The target is a nitrogen regulatory protein from Clostridium. Its binding site combines a largely hydrophobic helical face with neighboring loops, bordered by charged and polar side chains.

Target sequence: MVDVLDINRIRVGVKVETKEEVLKLVSEIAFKNEIVKSKEEYFDGLLAREEECTTGFGKGFAIPHCKSSTVNKASVIVLKLDNEVEWESMDDKPVNFVLALAVPDTEAGTTHLKILSKIARFLMDDEFTMKLGSSKSEDEIYKYLIEKLEGGN

Starting minibinder, 90 residues: SAEEFFELFRNFLKRKAKSKNPELRERARNLLRYMEELLALYERGDAGEEIEELSEEAIKDFEEDAENGSPQTTLYAIFVIFVEFVKASQ

A model of the two together, with the target as the first chain:
């Protein structure tokens, strides 16, 4: 689980206006960090998944995800947004924190469900969401996520 | 609170049970049915074995969907957490 995290995939201070812009930035980060072979293919996958059903969890968090042959390895990309973005979330609140998931197409179909369930379990914890929401640096977010993922298994 | 979140989730499923997308509509209806049945067992009390059996049936169904590429994986993940909440609360 902790091997999906890398400080180079965490960004704070992000200013974007729309969900589509967020997904585009996630895809650019994934490509720059060699998580995907094609940023366009990954972006298209994320957008298609959103159009089927929102990935807006609630409490200001979204967990955009897709499984794609363009993904080299399972990874989580983290964006802390400076502004709020409409995501059609389950609680009707906008999003300012993004935990994007990339999973290779060769993984078992239930791999997405297991990873998503673990992330969603942490998002149910108000201490977790408050700690991430109040974090001010990539290093602070990284250390906290590593602590939770190592201690949570 | 977790109870408030699951009520929001249940209401979200009710809205998606009327979706123009037939796959989303069917899955929302199925998830809602499982949630209502689990809540009924929980409210009855002394139904731990029945809750366990129904939970396993539902999760197996959703795992098959995920293996077939279903896009409803977020809903299934939240449902799994709901099941854990029901089991822990009895």
């Amino acid at each position: 689980m902790v091997d999906v995290l890398d400080i180079n995939r965490i960004r704070v201070g992000v200013k974007v206006e729309t969900k589509e812009e967020v997904l585009k930035l996630v895809s650019e980060i994934a490509f720059k960090n060699e998580i995907v072979k094609s940023k366009e293919e990954y972006f298209d996958g994320l957008l298609a998944r959103e159009e089927e059903c929102t990935t807006g969890f609630g409490k200001g968090f979204a967990i955009p995800h897709c499984k794609s042959s363009t993904v080299n390895k399972a990874s989580v990309i983290v964006l802390k947004l400076d502004n709020e973005v409409e995501w059609e979330s389950m609680d009707d609140k906008p999003v300012n924190f993004v935990l994007a998931l990339a999973v290779p197409d060769t993984e078992a179909g239930t791999t997405h469900l297991k990873i998503l369930s673990k992330i969603a379990r942490f998002l149910m914890d108000d201490e977790f969401t408050m700690k991430l929401g109040s974090s001010k640096s990539e290093d602070e977010i990284y250390k906290y996520l590593i602590e939770k993922l190592e201690g949570g298994n | 609170s977790a109870e408030e979140f699951f009520e929001l989730f249940r209401n979200f499923l009710k809205r998606k049970a009327k979706s123009k997308n037939p796959e989303l509509r069917e899955r929302a209806r199925n998830l809602l049915r499982y949630m209502e049945e689990l809540l009924a067992l929980y409210e009855r009390g002394d139904a731990g074995e029945e809750i366990e059996e129904l939970s396993e049936e539902a999760i197996k169904d959703f795992e098959e969907d995920a293996e077939n590429g279903s896009p409803q994986t977020t809903l299934y993940a939240i449902f799994v957490i709901f099941v854990e909440f029901v089991k822990a609360s009895q």

Binder helix 4 lies across the site, from target Arg49 and His65 to Arg121 and Met124. Helix 1 covers target Phe57 and Met90, while helix 3 reaches the loop around target Thr110. All structures and binding effects described here are computed predictions, and none has been measured.

## Trial 1: Position 12

F12W makes no appreciable difference to the calculation, so the starting design remains the current lead. On helix 1, both rings rest against target Cys53, Thr54 and Met90. The larger indole appears to fit but finds no new partner.

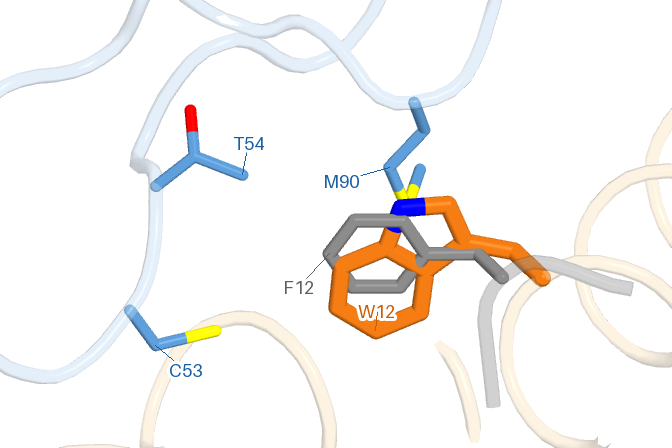
F12W beside target Cys53, Thr54 and Met90, with the old side chain gray, the new one orange and target residues blue. Only one of the repeated predictions is pictured each time, with dashes for its possible hydrogen bonds; the description keeps to bonds found in a majority of the models.

## Trial 2: Position 75

L75Q is favored by the calculation and becomes the current lead. On helix 4, leucine sits against target Cys53, whereas glutamine only grazes Cys53, Thr54 and Met90. Binder Glu67 gains a salt bridge to target Lys67, and binder Thr73 takes over from Thr74 in hydrogen bonding to target Arg49. The benefit may lie in these surrounding adjustments.

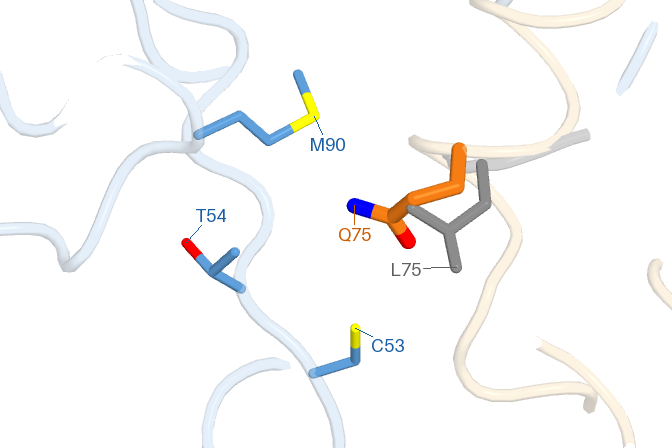
L75Q near target Cys53, Thr54 and Met90.

## Trial 3: Positions 63 and 73

E63K+T73I is strongly disfavored. On helix 3, the new lysine gives up glutamate's contact with target Leu113. On helix 4, isoleucine trades hydrogen bonds to target Arg49 and His65 for packing against His112, Leu113 and Leu116. The binder shifts and loses its salt bridge to target Lys67. Charge reversal and lost hydrogen bonds could both contribute.

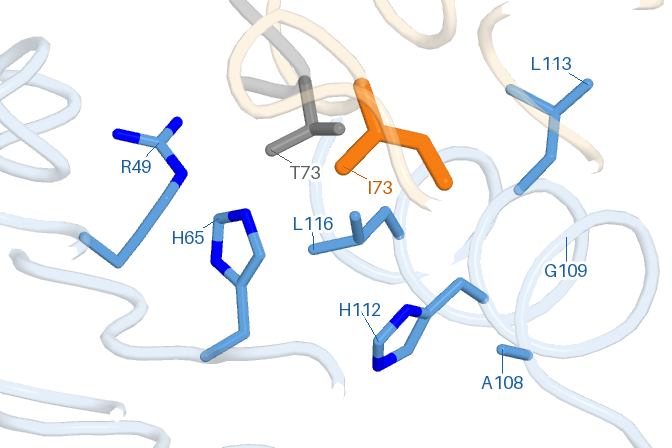
T73I among target Arg49, His65, His112, Leu113 and Leu116.

## Trial 4: Position 75

Q75M is expected to hurt, so glutamine stays. Methionine has similar reach but lacks the amide, and it settles against nothing on the target. Binder Glu67 loses its salt bridge, and the hydrogen bond to target Arg49 returns from binder Thr73 to Thr74, suggesting that glutamine supports this polar arrangement indirectly.

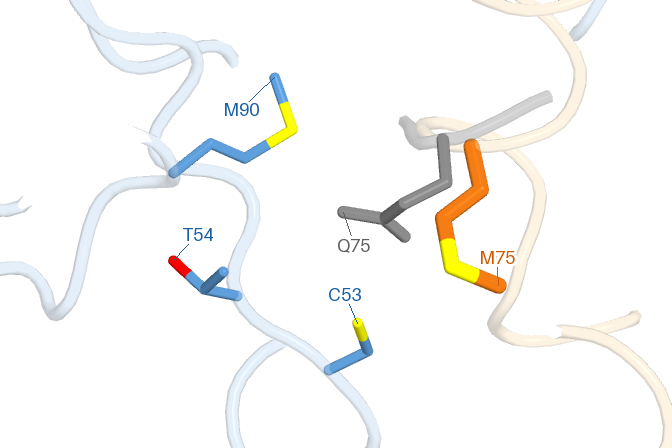
Q75M with target Cys53, Thr54 and Met90.

## Trial 5: Positions 12 and 24

For F12V+L24R, the calculation predicts a large penalty. Valine retains contact with target Met90 but no longer reaches Thr54, while the arginine on helix 2 lies against target Glu52 without forming a salt bridge. Losing aromatic coverage is a plausible cost, though the two mutations cannot be separated.

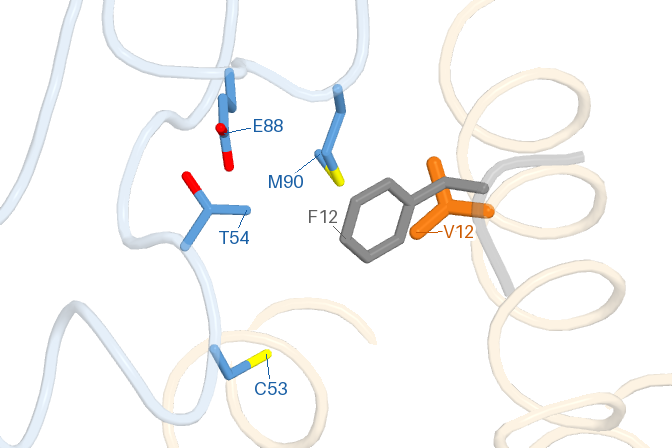
F12V beside target Cys53, Thr54, Glu88 and Met90.

## Trial 6: Position 81

I81V is expected to help, and it joins L75Q in the current lead. This helix 4 residue still nestles against target Ala120 and Arg121, and binder Glu67 gains a backbone hydrogen bond with target Lys67. Removing one carbon may let the helices settle together more comfortably while keeping a branched hydrophobic contact.

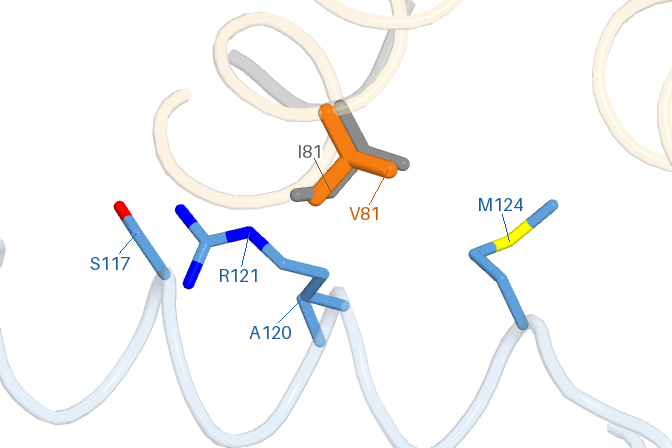
I81V facing target Ser117, Ala120, Arg121 and Met124.

## Trial 7: Positions 63 and 74

E63M+T74K is heavily disfavored by the calculation. In the current lead, binder Glu63 meets target Leu113, and binder Thr74 on helix 4 meets target Ile63. The variant cannot be placed reliably, so its contacts are unknown. A long, positive lysine near target Arg49 could cause crowding or repulsion, but the methionine may also matter.

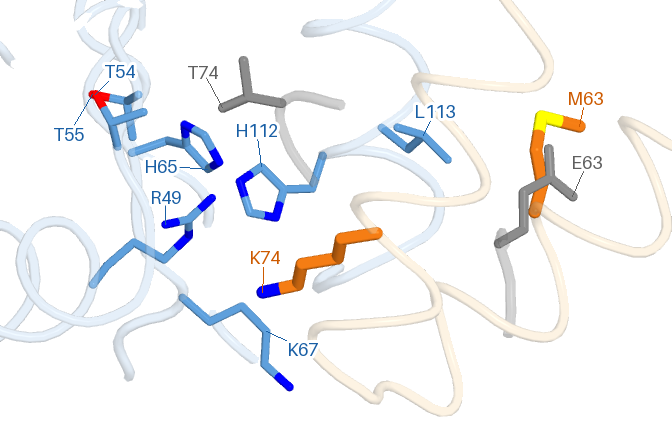
E63M+T74K laid onto the earlier design's pose, near target Arg49, His65, Lys67 and Leu113.

## Trial 8: Position 75

Q75L, a return to the starting residue, is disfavored. Leucine regains its packing against target Cys53, but binder Glu67 loses the backbone hydrogen bond with target Lys67. As in trial 2, closer hydrophobic contact here seems to be worth less than the arrangement that accompanies glutamine.

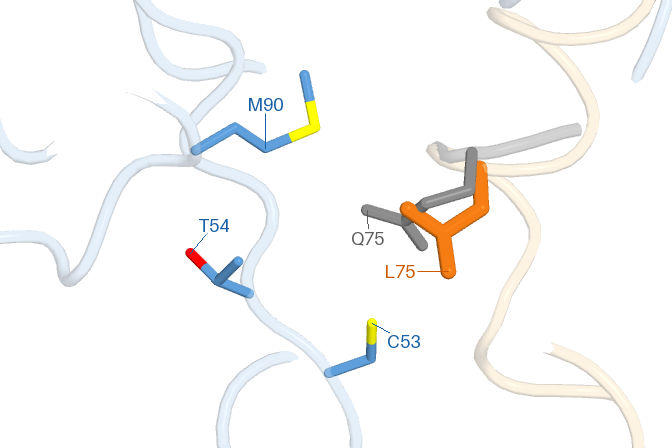
Q75L next to target Cys53, Thr54 and Met90.

## Trial 9: Position 81

Trimming further with V81A is expected to hurt. Alanine only brushes target Ala120 and Met124, giving up valine's packing against Ala120 and Arg121, and the backbone hydrogen bond with target Lys67 disappears. With both isoleucine and alanine behind valine, this position appears to prefer an intermediate size.

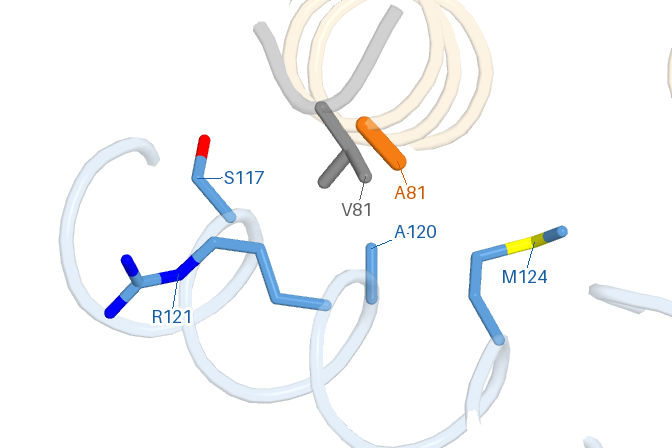
V81A opposite target Ser117, Ala120, Arg121 and Met124.

## Trial 10: Position 5

F5L is disfavored by the calculation. From helix 1, phenylalanine spans target Phe57, Lys59, Met90 and Met124, while leucine keeps only Phe57 and Met124. The broad, flat ring probably covers this patch better than a smaller aliphatic side chain can.

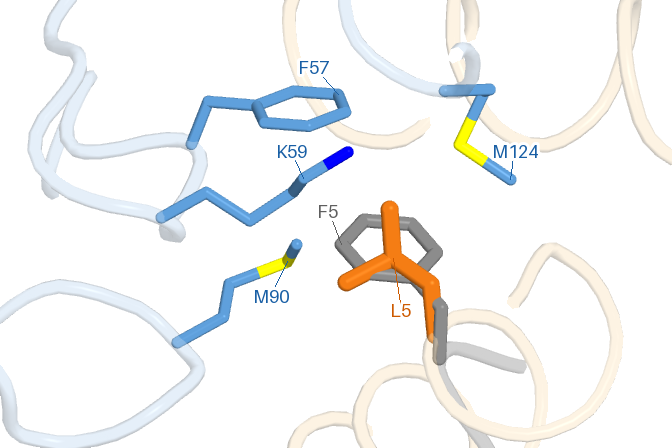
F5L among target Phe57, Lys59, Met90 and Met124.

## Trial 11: Position 78

With I78M the prediction is essentially unchanged, and isoleucine stays. On helix 4, methionine preserves the contacts with target Phe57 and Met90 and adds Met124. Binder Arg15 gains a salt bridge to target Asp92, while binder Phe5 exchanges target Met90 for Gly58 and Asp91. The added contacts bring no evident net benefit.

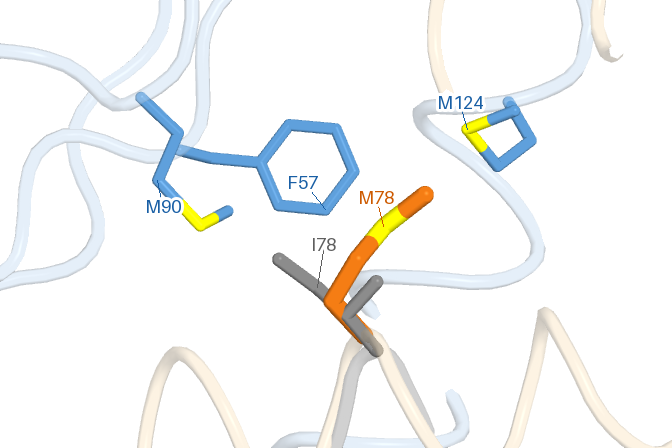
I78M beside target Phe57, Met90 and Met124.

## Trial 12: Position 75

Q75Y is expected to hurt considerably. Tyrosine leans on target Cys53, which glutamine only skims. Binder Thr74 leaves target Ile63 and bonds to Arg49, and binder Glu67 swaps its hydrogen bond with target Lys67 for one to the Gly109 backbone. The bulky ring may disturb how helix 4 is seated.

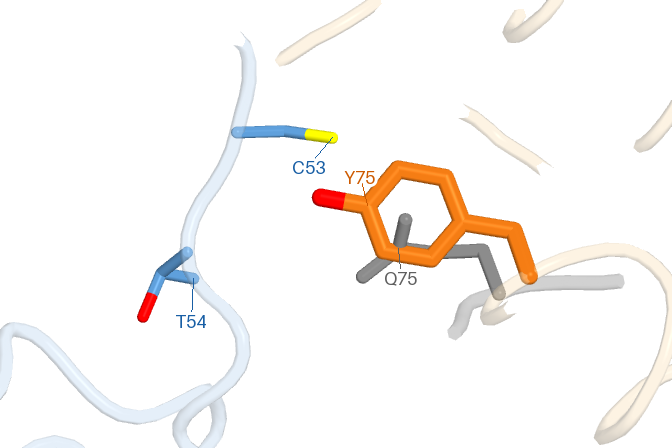
Q75Y near target Cys53 and Thr54.

## Trial 13: Positions 5 and 66

F5L+A66T comes out about level with the current lead and is not kept. Leucine again covers less than phenylalanine, this time target Lys59 and Met124. On helix 3, alanine has only glancing contact with target Lys67 and Gly109, whereas threonine rests against His112. Since F5L alone is disfavored, A66T appears to compensate, perhaps through that contact.

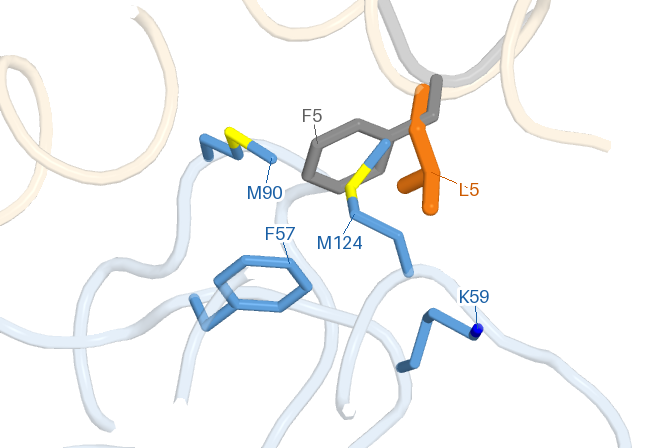
F5L with target Phe57, Lys59, Met90 and Met124.

## Trial 14: Positions 73 and 75

T73I+Q75L is neutral in the calculation, so the current lead stands. Isoleucine again replaces hydrogen bonds to target Arg49 and His65 with packing against His112, Leu113 and Leu116, and leucine returns to target Cys53. Because Q75L alone is disfavored, T73I seems to offset it. That casts suspicion on E63K in trial 3, although the backgrounds differ.

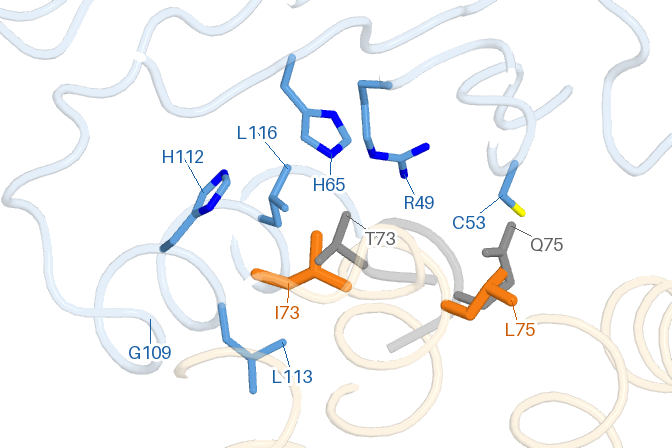
T73I+Q75L amid target Arg49, Cys53, His65, His112, Leu113 and Leu116.

## Trial 15: Positions 12 and 75

The pair F12I+Q75N is disfavored. Both side chains shrink and withdraw from target Thr54: isoleucine keeps only Met90, and asparagine only a faint contact with Cys53. Binder Thr74 also loses target Ile63. Reduced reach toward these loops may be the cost, but neither mutation is tested alone.

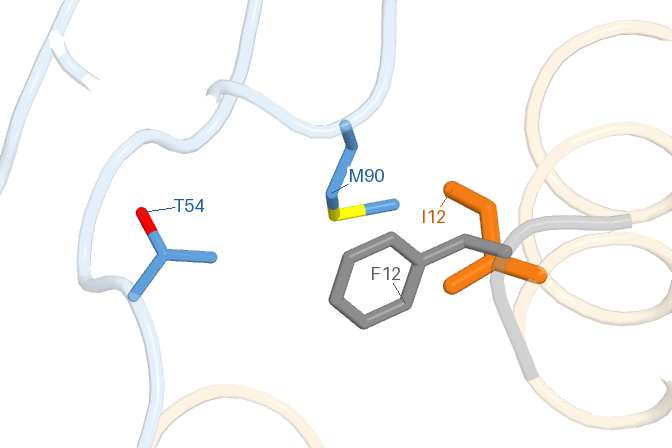
F12I beside target Thr54 and Met90.

## Trial 16: Positions 6 and 9

F6Y+F9V is favored, and both helix 1 mutations enter the current lead. Each keeps its phenylalanine's partner, target Met124 for tyrosine and Met90 for valine. Binder Phe12 now reaches target Cys53, and binder Gln75 closes onto target Met90 as binder Phe5 leaves it. The smaller valine may permit repacking around Met90, but the credit belongs to the pair.

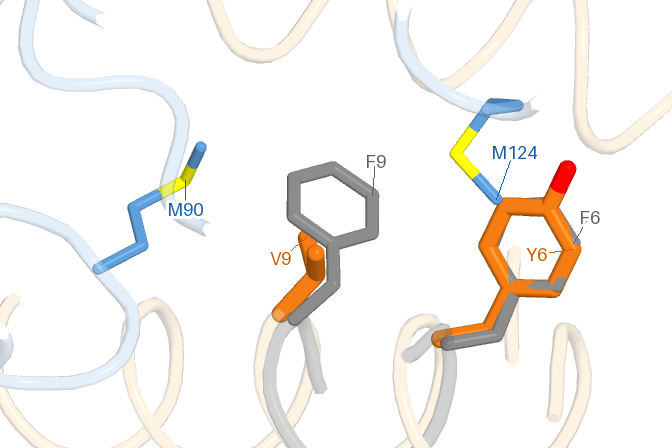
F6Y+F9V facing target Met90 and Met124.

## Trial 17: Position 74

T74L is expected neither to help nor to hurt, and threonine is retained. Leucine contacts target Thr55 and Phe57 in place of Ile63, while binder Val81 loses touch with target Met124. This looks like an even exchange of packing surfaces.

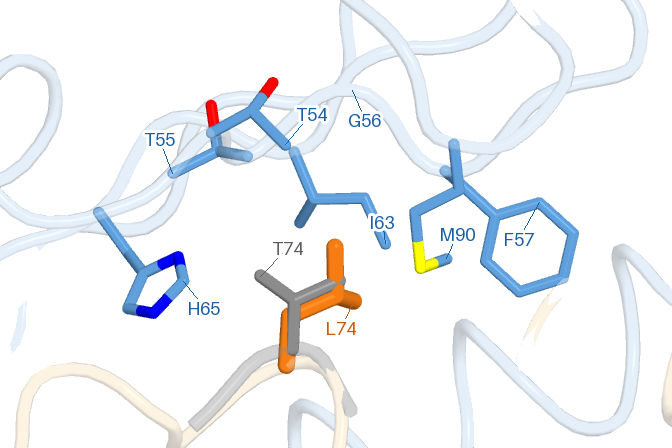
T74L among target Thr55, Phe57, Ile63 and His65.

## What this target wants from a binder

The best design is that of trial 16, carrying F6Y+F9V+L75Q+I81V, and the calculation strongly favors it over the start.

Final sequence: SAEEFYELVRNFLKRKAKSKNPELRERARNLLRYMEELLALYERGDAGEEIEELSEEAIKDFEEDAENGSPQTTQYAIFVVFVEFVKASQ

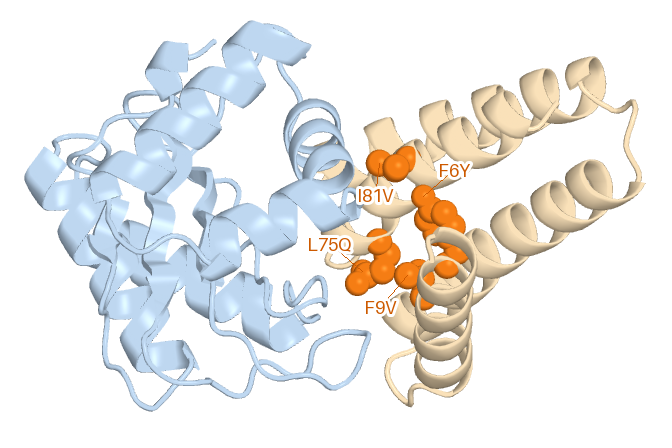
The final complex, with the target pale blue, the binder pale orange and side chains that differ from the start as orange spheres.

The predictions favor a hydrophobic center built on helix 4. Binder Tyr76, Ala77 and Val80 cover the target's Leu113 to Ser117 stretch, and binder position 78 takes isoleucine or methionine against target Phe57 and Met90. Opposite target Ala120, position 81 does best with valine. Helix 1 completes the cover, with phenylalanine preferred at 5, an aromatic ring apparently suited to 12, and tyrosine at 6 paired with valine at 9.

Around this center, the modelled interface is polar. Binder Glu67 and Glu84 pair with target Lys67 and Arg121, though neither glutamate is varied. Binder Thr73 hydrogen bonds to target Arg49 and His65, and glutamine is preferred at binder position 75, although Ile73 with Leu75 does about as well. Binder position 74 accepts threonine or leucine.

The predictions argue against alanine at 81 and against a hydrophobic or aromatic replacement at 75 on its own. They also discourage lysine at 63 or 74 and smaller branched residues at 12, with the caution that those mutations appear only in pairs.